A minibinder for YdfX, edit by edit

The starting design is a helical minibinder of 85 residues that sits against the bacterial protein YdfX, mainly through its second and fifth helices. All structures and outcomes here are computed, and none has been checked by experiment.

Target sequence: MKITPEQAREALDAWICRPGMTQEQATILITEAFWALKERPNIDVQRVTYEGGAIDQRALGVNRVKIFERWKAIDTRDKREKFTALVPAIMEATTG

Starting design: SKFLRKLLRSDDAFTLLILLQASDDPVYKEFAKKFAAAGSYRAALAVVKELKKFVDDPIFKRFLRRTIQHLKRKIAAGGDGGDDD

Backbone model:
Amino acid sequence: MKITPEQAREALDAWICRPGMTQEQATILITEAFWALKERPNIDVQRVTYEGGAIDQRALGVNRVKIFERWKAIDTRDKREKFTALVPAIMEATTG
Amino acid sequence: SKFLRKLLRSDDAFTLLILLQASDDPVYKEFAKKFAAAGSYRAALAVVKELKKFVDDPIFKRFLRRTIQHLKRKIAAGGDGGDDD
């Protein structure tokens, strides 16, 4: 079985509903996982954490909108491609 | 089930159950039922090991290896000491 973007969307939607989770926190974790990938997809995910651990709130907002309000919709070819490319980072970010 | 609630405190186990239930393939839906009904970390581990034999997708396989290590850590920490049901 291959993880489809629809399956990953269901997992992501369920994950952000768990106690203590928000779209903003999920975006931080997904962004960190994306930048830690060995083979990073060519999609525009901004780095959110500065040296020293400070959060770039503007970049965080941009990434949150892309992930949760644009790409997760999977309603155009481009959004499907972008969300599919993000699946490895989503799977890494949901670690327990 | 008390054990299922304990198991699903892990994000990996929770995510695995959702991924399996979301599949259109009845084989993977059956794995979801087995995983949810496991009753202990050892039983859950056995289900995930068997599932991994059917998975050739490297993203899913890596996720399953991570879930297996998580379950092994729970067993090693004595977490398999009770079928609370």

The binder's second helix lays Phe14, Ile18, Leu19 and Ala22 along the target's first helix, while Asp11 reaches target Trp15 and Arg18. On the fifth helix, Ile59 and Phe63 cover target Met91, and Arg62 and Arg66 pair with target Glu92. Binder Tyr28, Asp57 and Phe60 meet the target's N-terminus.

Each trial edits the template, meaning the best design so far. Residues belong to the binder unless marked as the target's.

Ser10→Trp + Ala22→Leu ranks far worse than the start. Trp10 only grazes the target, and Leu22 meets target Gln7 and Glu10 as alanine did. However, Ile18 loses target Ala14 and Leu19 loses target Ala11, suggesting that added bulk disturbs the fit between the helices.

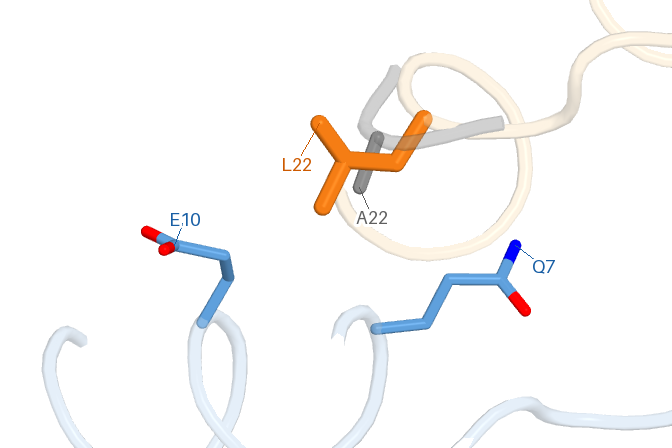
Ala22→Leu beside target Gln7 and Glu10, with the old side chain gray, the new one orange and target residues blue. Dashes in these pictures mark polar contacts in a single prediction; the text counts only contacts that most of the models share.

Leu20→Val + Asp57→Trp is predicted to bind much worse. In the template, Leu20 brushes target Met1 and the loop residue Asp57 rests against target Lys2. The variant cannot be placed reliably, so contacts cannot tell which edit is responsible.

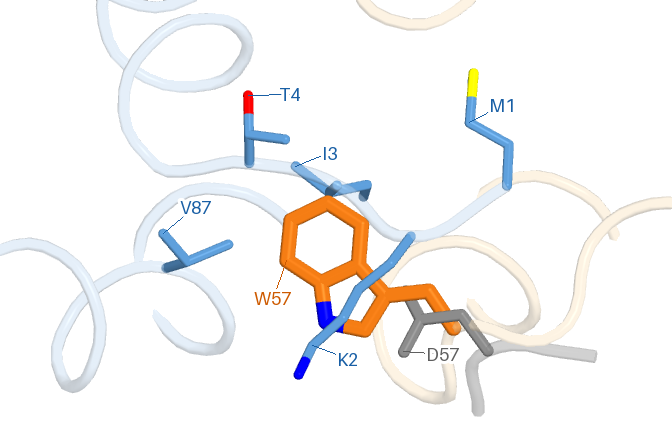
Asp57→Trp laid onto the template's pose, near target Met1, Lys2 and Ile3.

With Leu8→Trp + Asp12→His, the modelled interface deteriorates sharply. Trp8 keeps the backbone hydrogen bond to target Arg18. His12 still touches target Thr95 but drops aspartate's hydrogen bond to the backbone of target Gly96. With packing gained elsewhere, these changes hardly explain so large a fall.

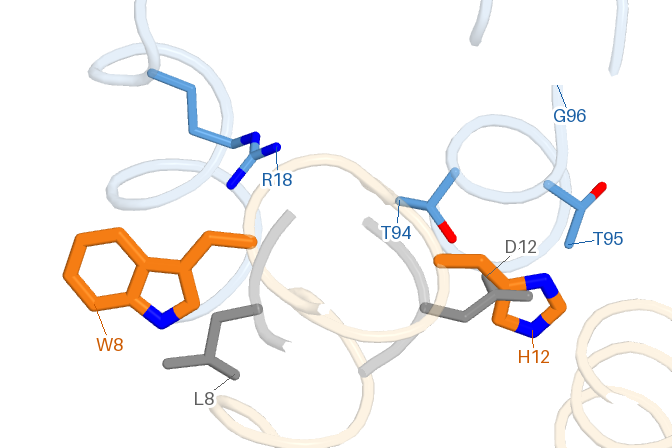
Asp12→His and Leu8→Trp with target Arg18, Thr95 and Gly96.

Arg62→Leu + Arg66→Glu is far inferior by the score. Both salt bridges to target Glu92 disappear. Leu62 finds no lasting partner, and Glu66, though still bonded to target Thr95, puts a negative charge beside that glutamate. Trading attraction for repulsion is the likely cost.

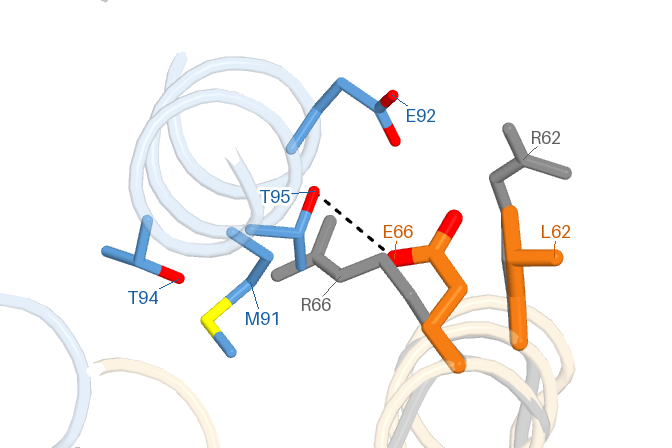
Arg66→Glu and Arg62→Leu with target Met91, Glu92 and Thr95.

Asp57→Glu, on its own, ranks far worse. The side chain beside target Lys2 keeps its charge and grows by one methylene, yet no dependable binding arrangement emerges. This loop may need aspartate's short reach, which would also fit the tryptophan result.

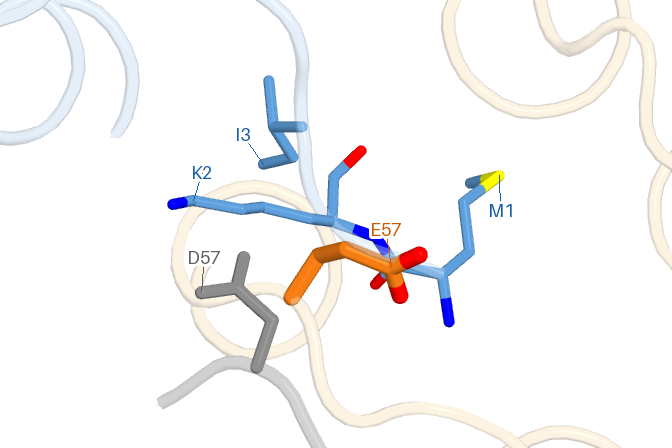
Asp57→Glu laid onto the template's pose, beside target Met1, Lys2 and Ile3.

Arg66→Lys leaves the ranking about level, so arginine stays. Lysine gives up the hydrogen bonds to the backbone of target Met91 and Glu92, but preserves the salt bridge to target Glu92 and the bond to target Thr95. A positive charge on a long side chain seems sufficient.

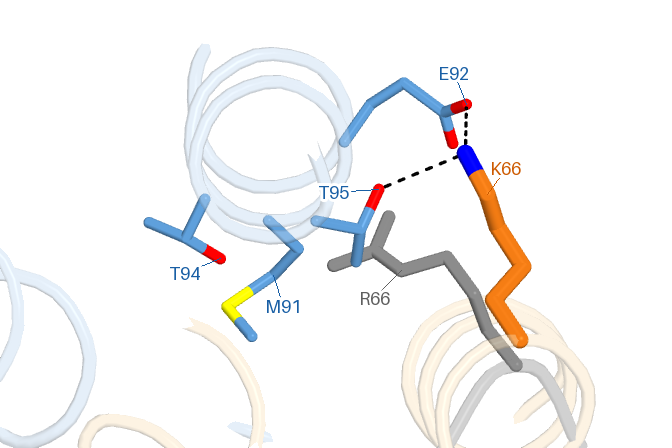
Arg66→Lys next to target Met91, Glu92 and Thr95.

Asp12→Leu + Arg66→Pro is predicted to bind worse. Both new residues lie against target Thr95, but the hydrogen bonds from both positions vanish, along with Arg66's salt bridge. Proline, which lacks a backbone NH, may also strain the fifth helix.

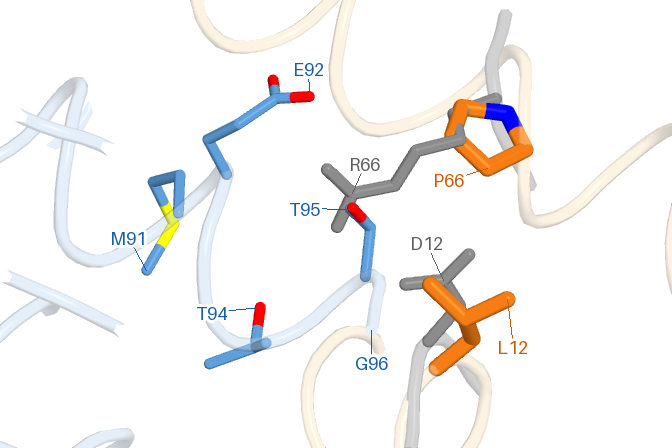
Arg66→Pro and Asp12→Leu around target Glu92, Thr95 and Gly96.

Phe14→Trp + Thr15→Ala ranks much worse. The template's Phe14 rests on target Ala14 and Arg18, while Thr15 skims target Ala11, Met91 and Thr94. Tryptophan could be too large or alanine too small, but the variant's placement is too uncertain to say.

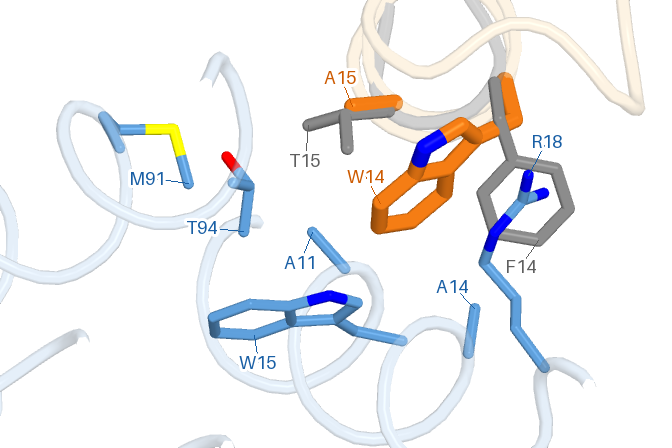
Phe14→Trp and Thr15→Ala among target Ala11, Ala14, Arg18 and Thr94.

With Phe54→Lys + Ile59→Thr, the modelled interface improves, and this variant becomes the template. Lys54 grazes target Met1 as phenylalanine did, and Thr59 keeps isoleucine's packing against target Pro88 and Met91. Both positions become more polar, but the unchanged contacts leave the gain unexplained.

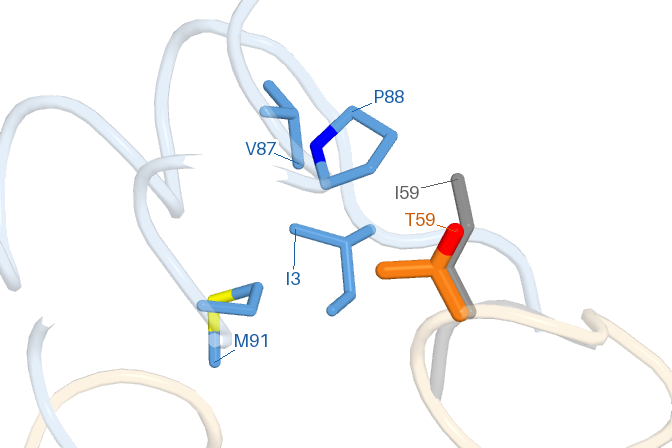
Ile59→Thr beside target Pro88 and Met91.

Leu8→Ala + Asp11→Phe is far inferior to the new template by the score. Position 8 loses its backbone hydrogen bond to target Arg18, and position 11 its salt bridge to the same residue. Phe11 lies against target Arg18, Thr94 and Thr95, apparently a poor substitute for those polar links.

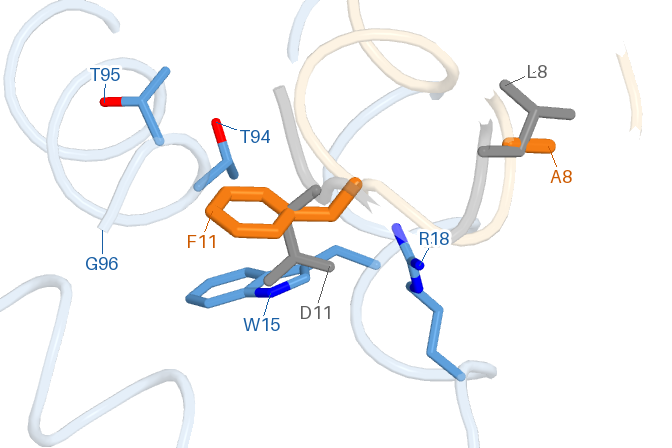
Asp11→Phe and Leu8→Ala with target Trp15, Arg18, Thr94 and Thr95.

Leu8→Gln + Thr59→Leu is predicted to bind far worse. Leu59 adds target Ile3 to threonine's contacts, but the hold on target Arg18 unravels: the backbone bonds from residues 8 and 9, Asp11's salt bridge and Phe14's packing all go. Leu8 may help position this region, though its edit is not tested alone.

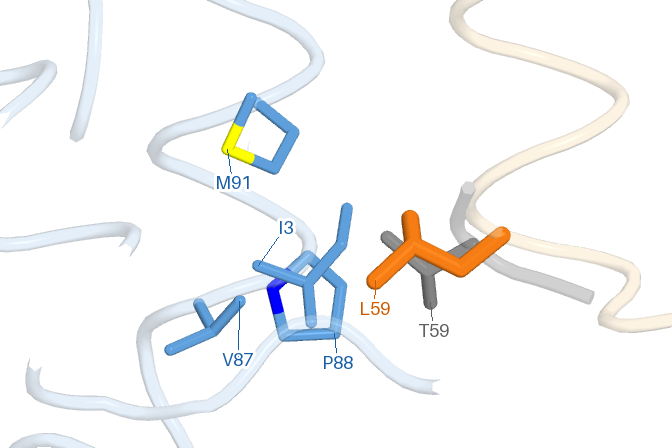
Thr59→Leu near target Ile3, Pro88 and Met91.

Thr15→Val ranks better and joins the template. Swapping a hydroxyl for a methyl turns glancing contacts into packing against target Trp15 and Thr94, while Asp11, Phe63 and Arg66 also gain contacts. The shape hardly changes, so this spot probably prefers a nonpolar surface.

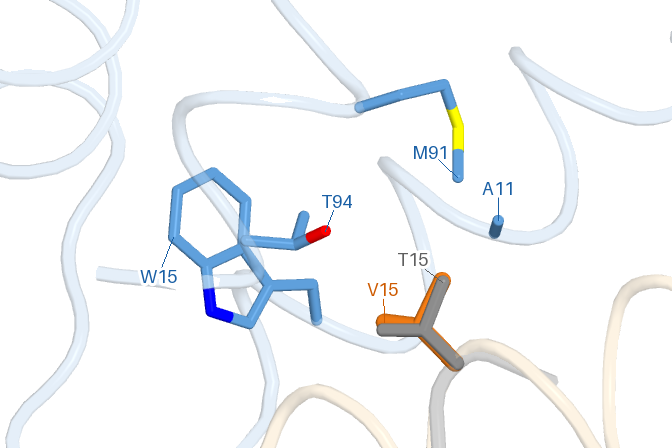
Thr15→Val among target Ala11, Trp15, Met91 and Thr94.

Leu8→Asp + Phe14→Asp makes the modelled interface deteriorate greatly. Asp14 gains a salt bridge to target Arg18 but leaves target Ala14, and Asp8 loses the backbone bond to that arginine. Asp11 and Val15 also part from target Trp15. A new charge pair seemingly cannot repay these losses.

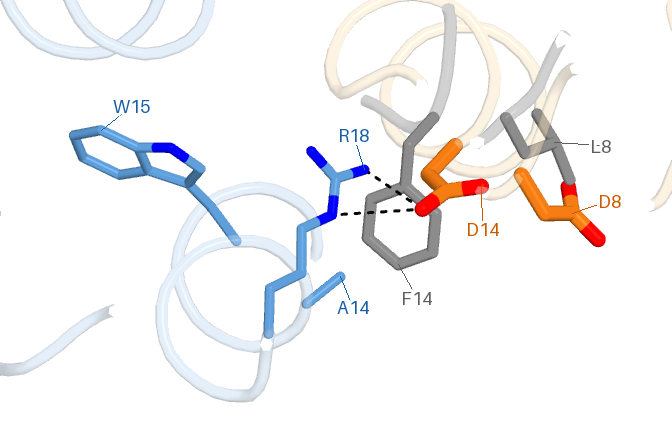
Phe14→Asp and Leu8→Asp with target Ala14, Trp15 and Arg18.

Asp12→Ile + Tyr28→Gln is superior by the score, and both edits are carried forward. Ile12 rests on target Thr95 as aspartate did. Gln28 stays against target Met1 but trades tyrosine's hydrogen bond to its backbone for one to target Gln7. Nearby, Ala22, Ser23 and Val27 gain contacts, perhaps because the slimmer side chain allows a closer approach. Either edit could account for the gain.

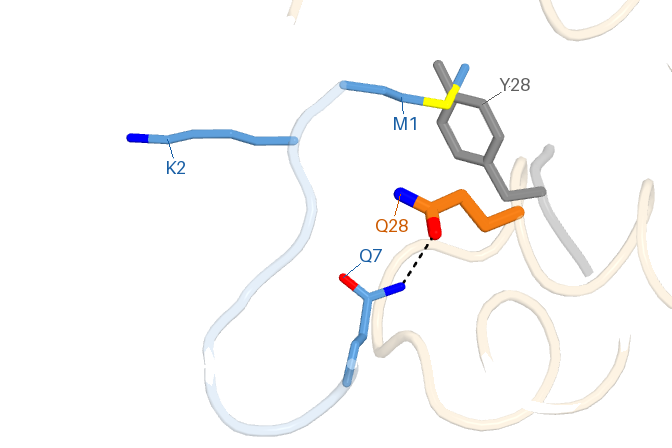
Tyr28→Gln beside target Met1, Lys2 and Gln7.

Ile18→Thr + Arg66→Lys ranks about the same and is not adopted. Thr18 keeps target Ala14 but no longer reaches target Glu10. Lys66 loses the hydrogen bond to target Thr95 while holding the salt bridge to target Glu92, again pointing to charge as the main need there.

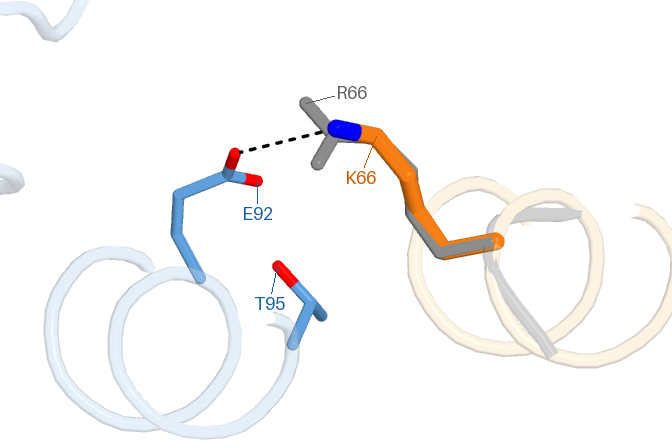
Arg66→Lys with target Glu92 and Thr95.

Gln28→Phe + Phe63→Leu is predicted to bind worse. Phe28 still meets target Met1 but cannot hydrogen bond to target Gln7, and Ser23 and Val27 lose their new contacts. The smaller Leu63 only skims target Met91 and Thr95, which the ring covered. Either loss could matter.

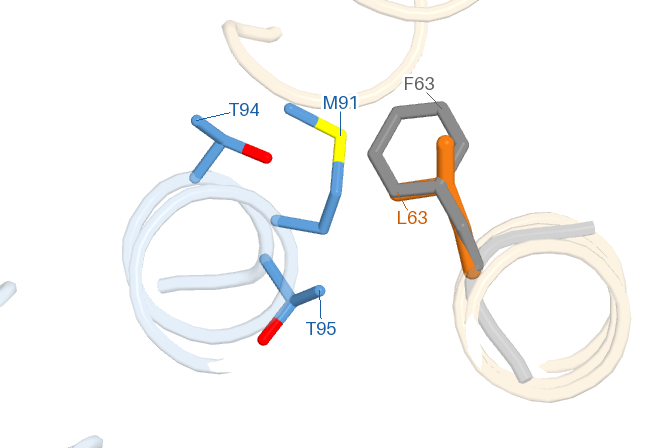
Phe63→Leu near target Met91, Thr94 and Thr95.

Phe14→Ile + Phe63→Ile ranks worse. Ile63 retains target Met91 and Thr95, whereas Ile14 keeps target Arg18 but loses target Ala14. Val15 also slips off target Trp15, and Thr59 off target Pro88. Branched side chains may seat these helices less well than flat rings do.

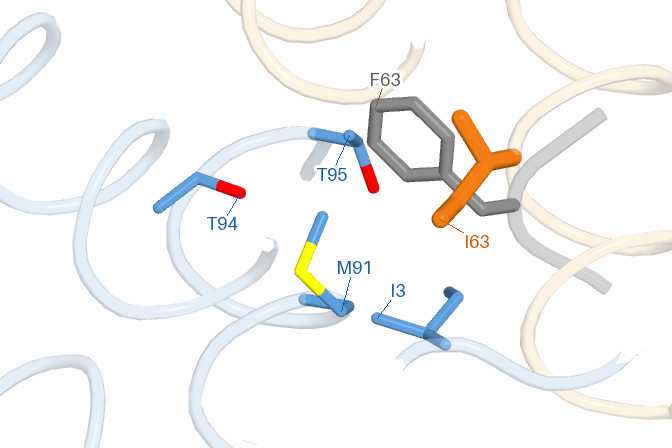
Phe63→Ile among target Ile3, Met91 and Thr95.

The best design overall carries Asp12→Ile + Thr15→Val + Tyr28→Gln + Phe54→Lys + Ile59→Thr. It ranks far better than the start, and its interface is predicted with confidence.

Final design: SKFLRKLLRSDIAFVLLILLQASDDPVQKEFAKKFAAAGSYRAALAVVKELKKKVDDPTFKRFLRRTIQHLKRKIAAGGDGGDDD

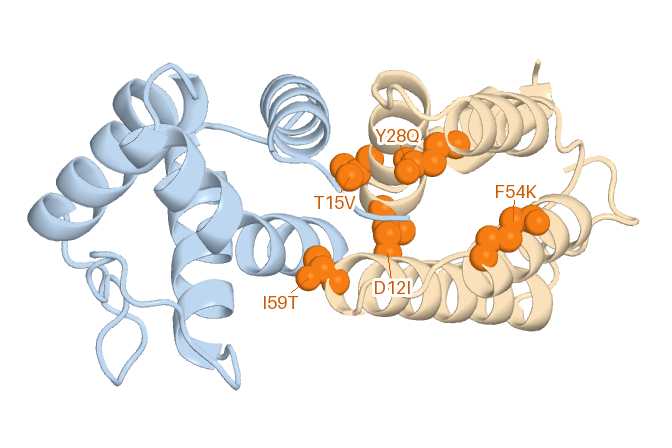
The final complex, with the target pale blue, the binder pale orange and side chains that differ from the start as orange spheres.

Against YdfX, the predictions favor a snug nonpolar face on the second helix, with phenylalanine at 14, valine at 15, leucine at 19 and alanine at 22. They favor Asp11 and the backbone of Leu8 and Arg9 around target Arg18, Phe63 over target Met91, and positive charges at 62 and 66 facing target Glu92, with arginine or lysine serving at 66. Near the target's N-terminus, they prefer a short aspartate at 57 and a hydrogen-bonding glutamine at 28, although Gln28, like Ile12, Lys54 and Thr59, is supported only by paired edits.

The predictions discourage lengthening residue 57. Less certainly, since these edits come in pairs, they also argue against replacing Leu8, Asp11, Phe14 or Phe63, adding bulk at 22, and putting an acid or proline at 66.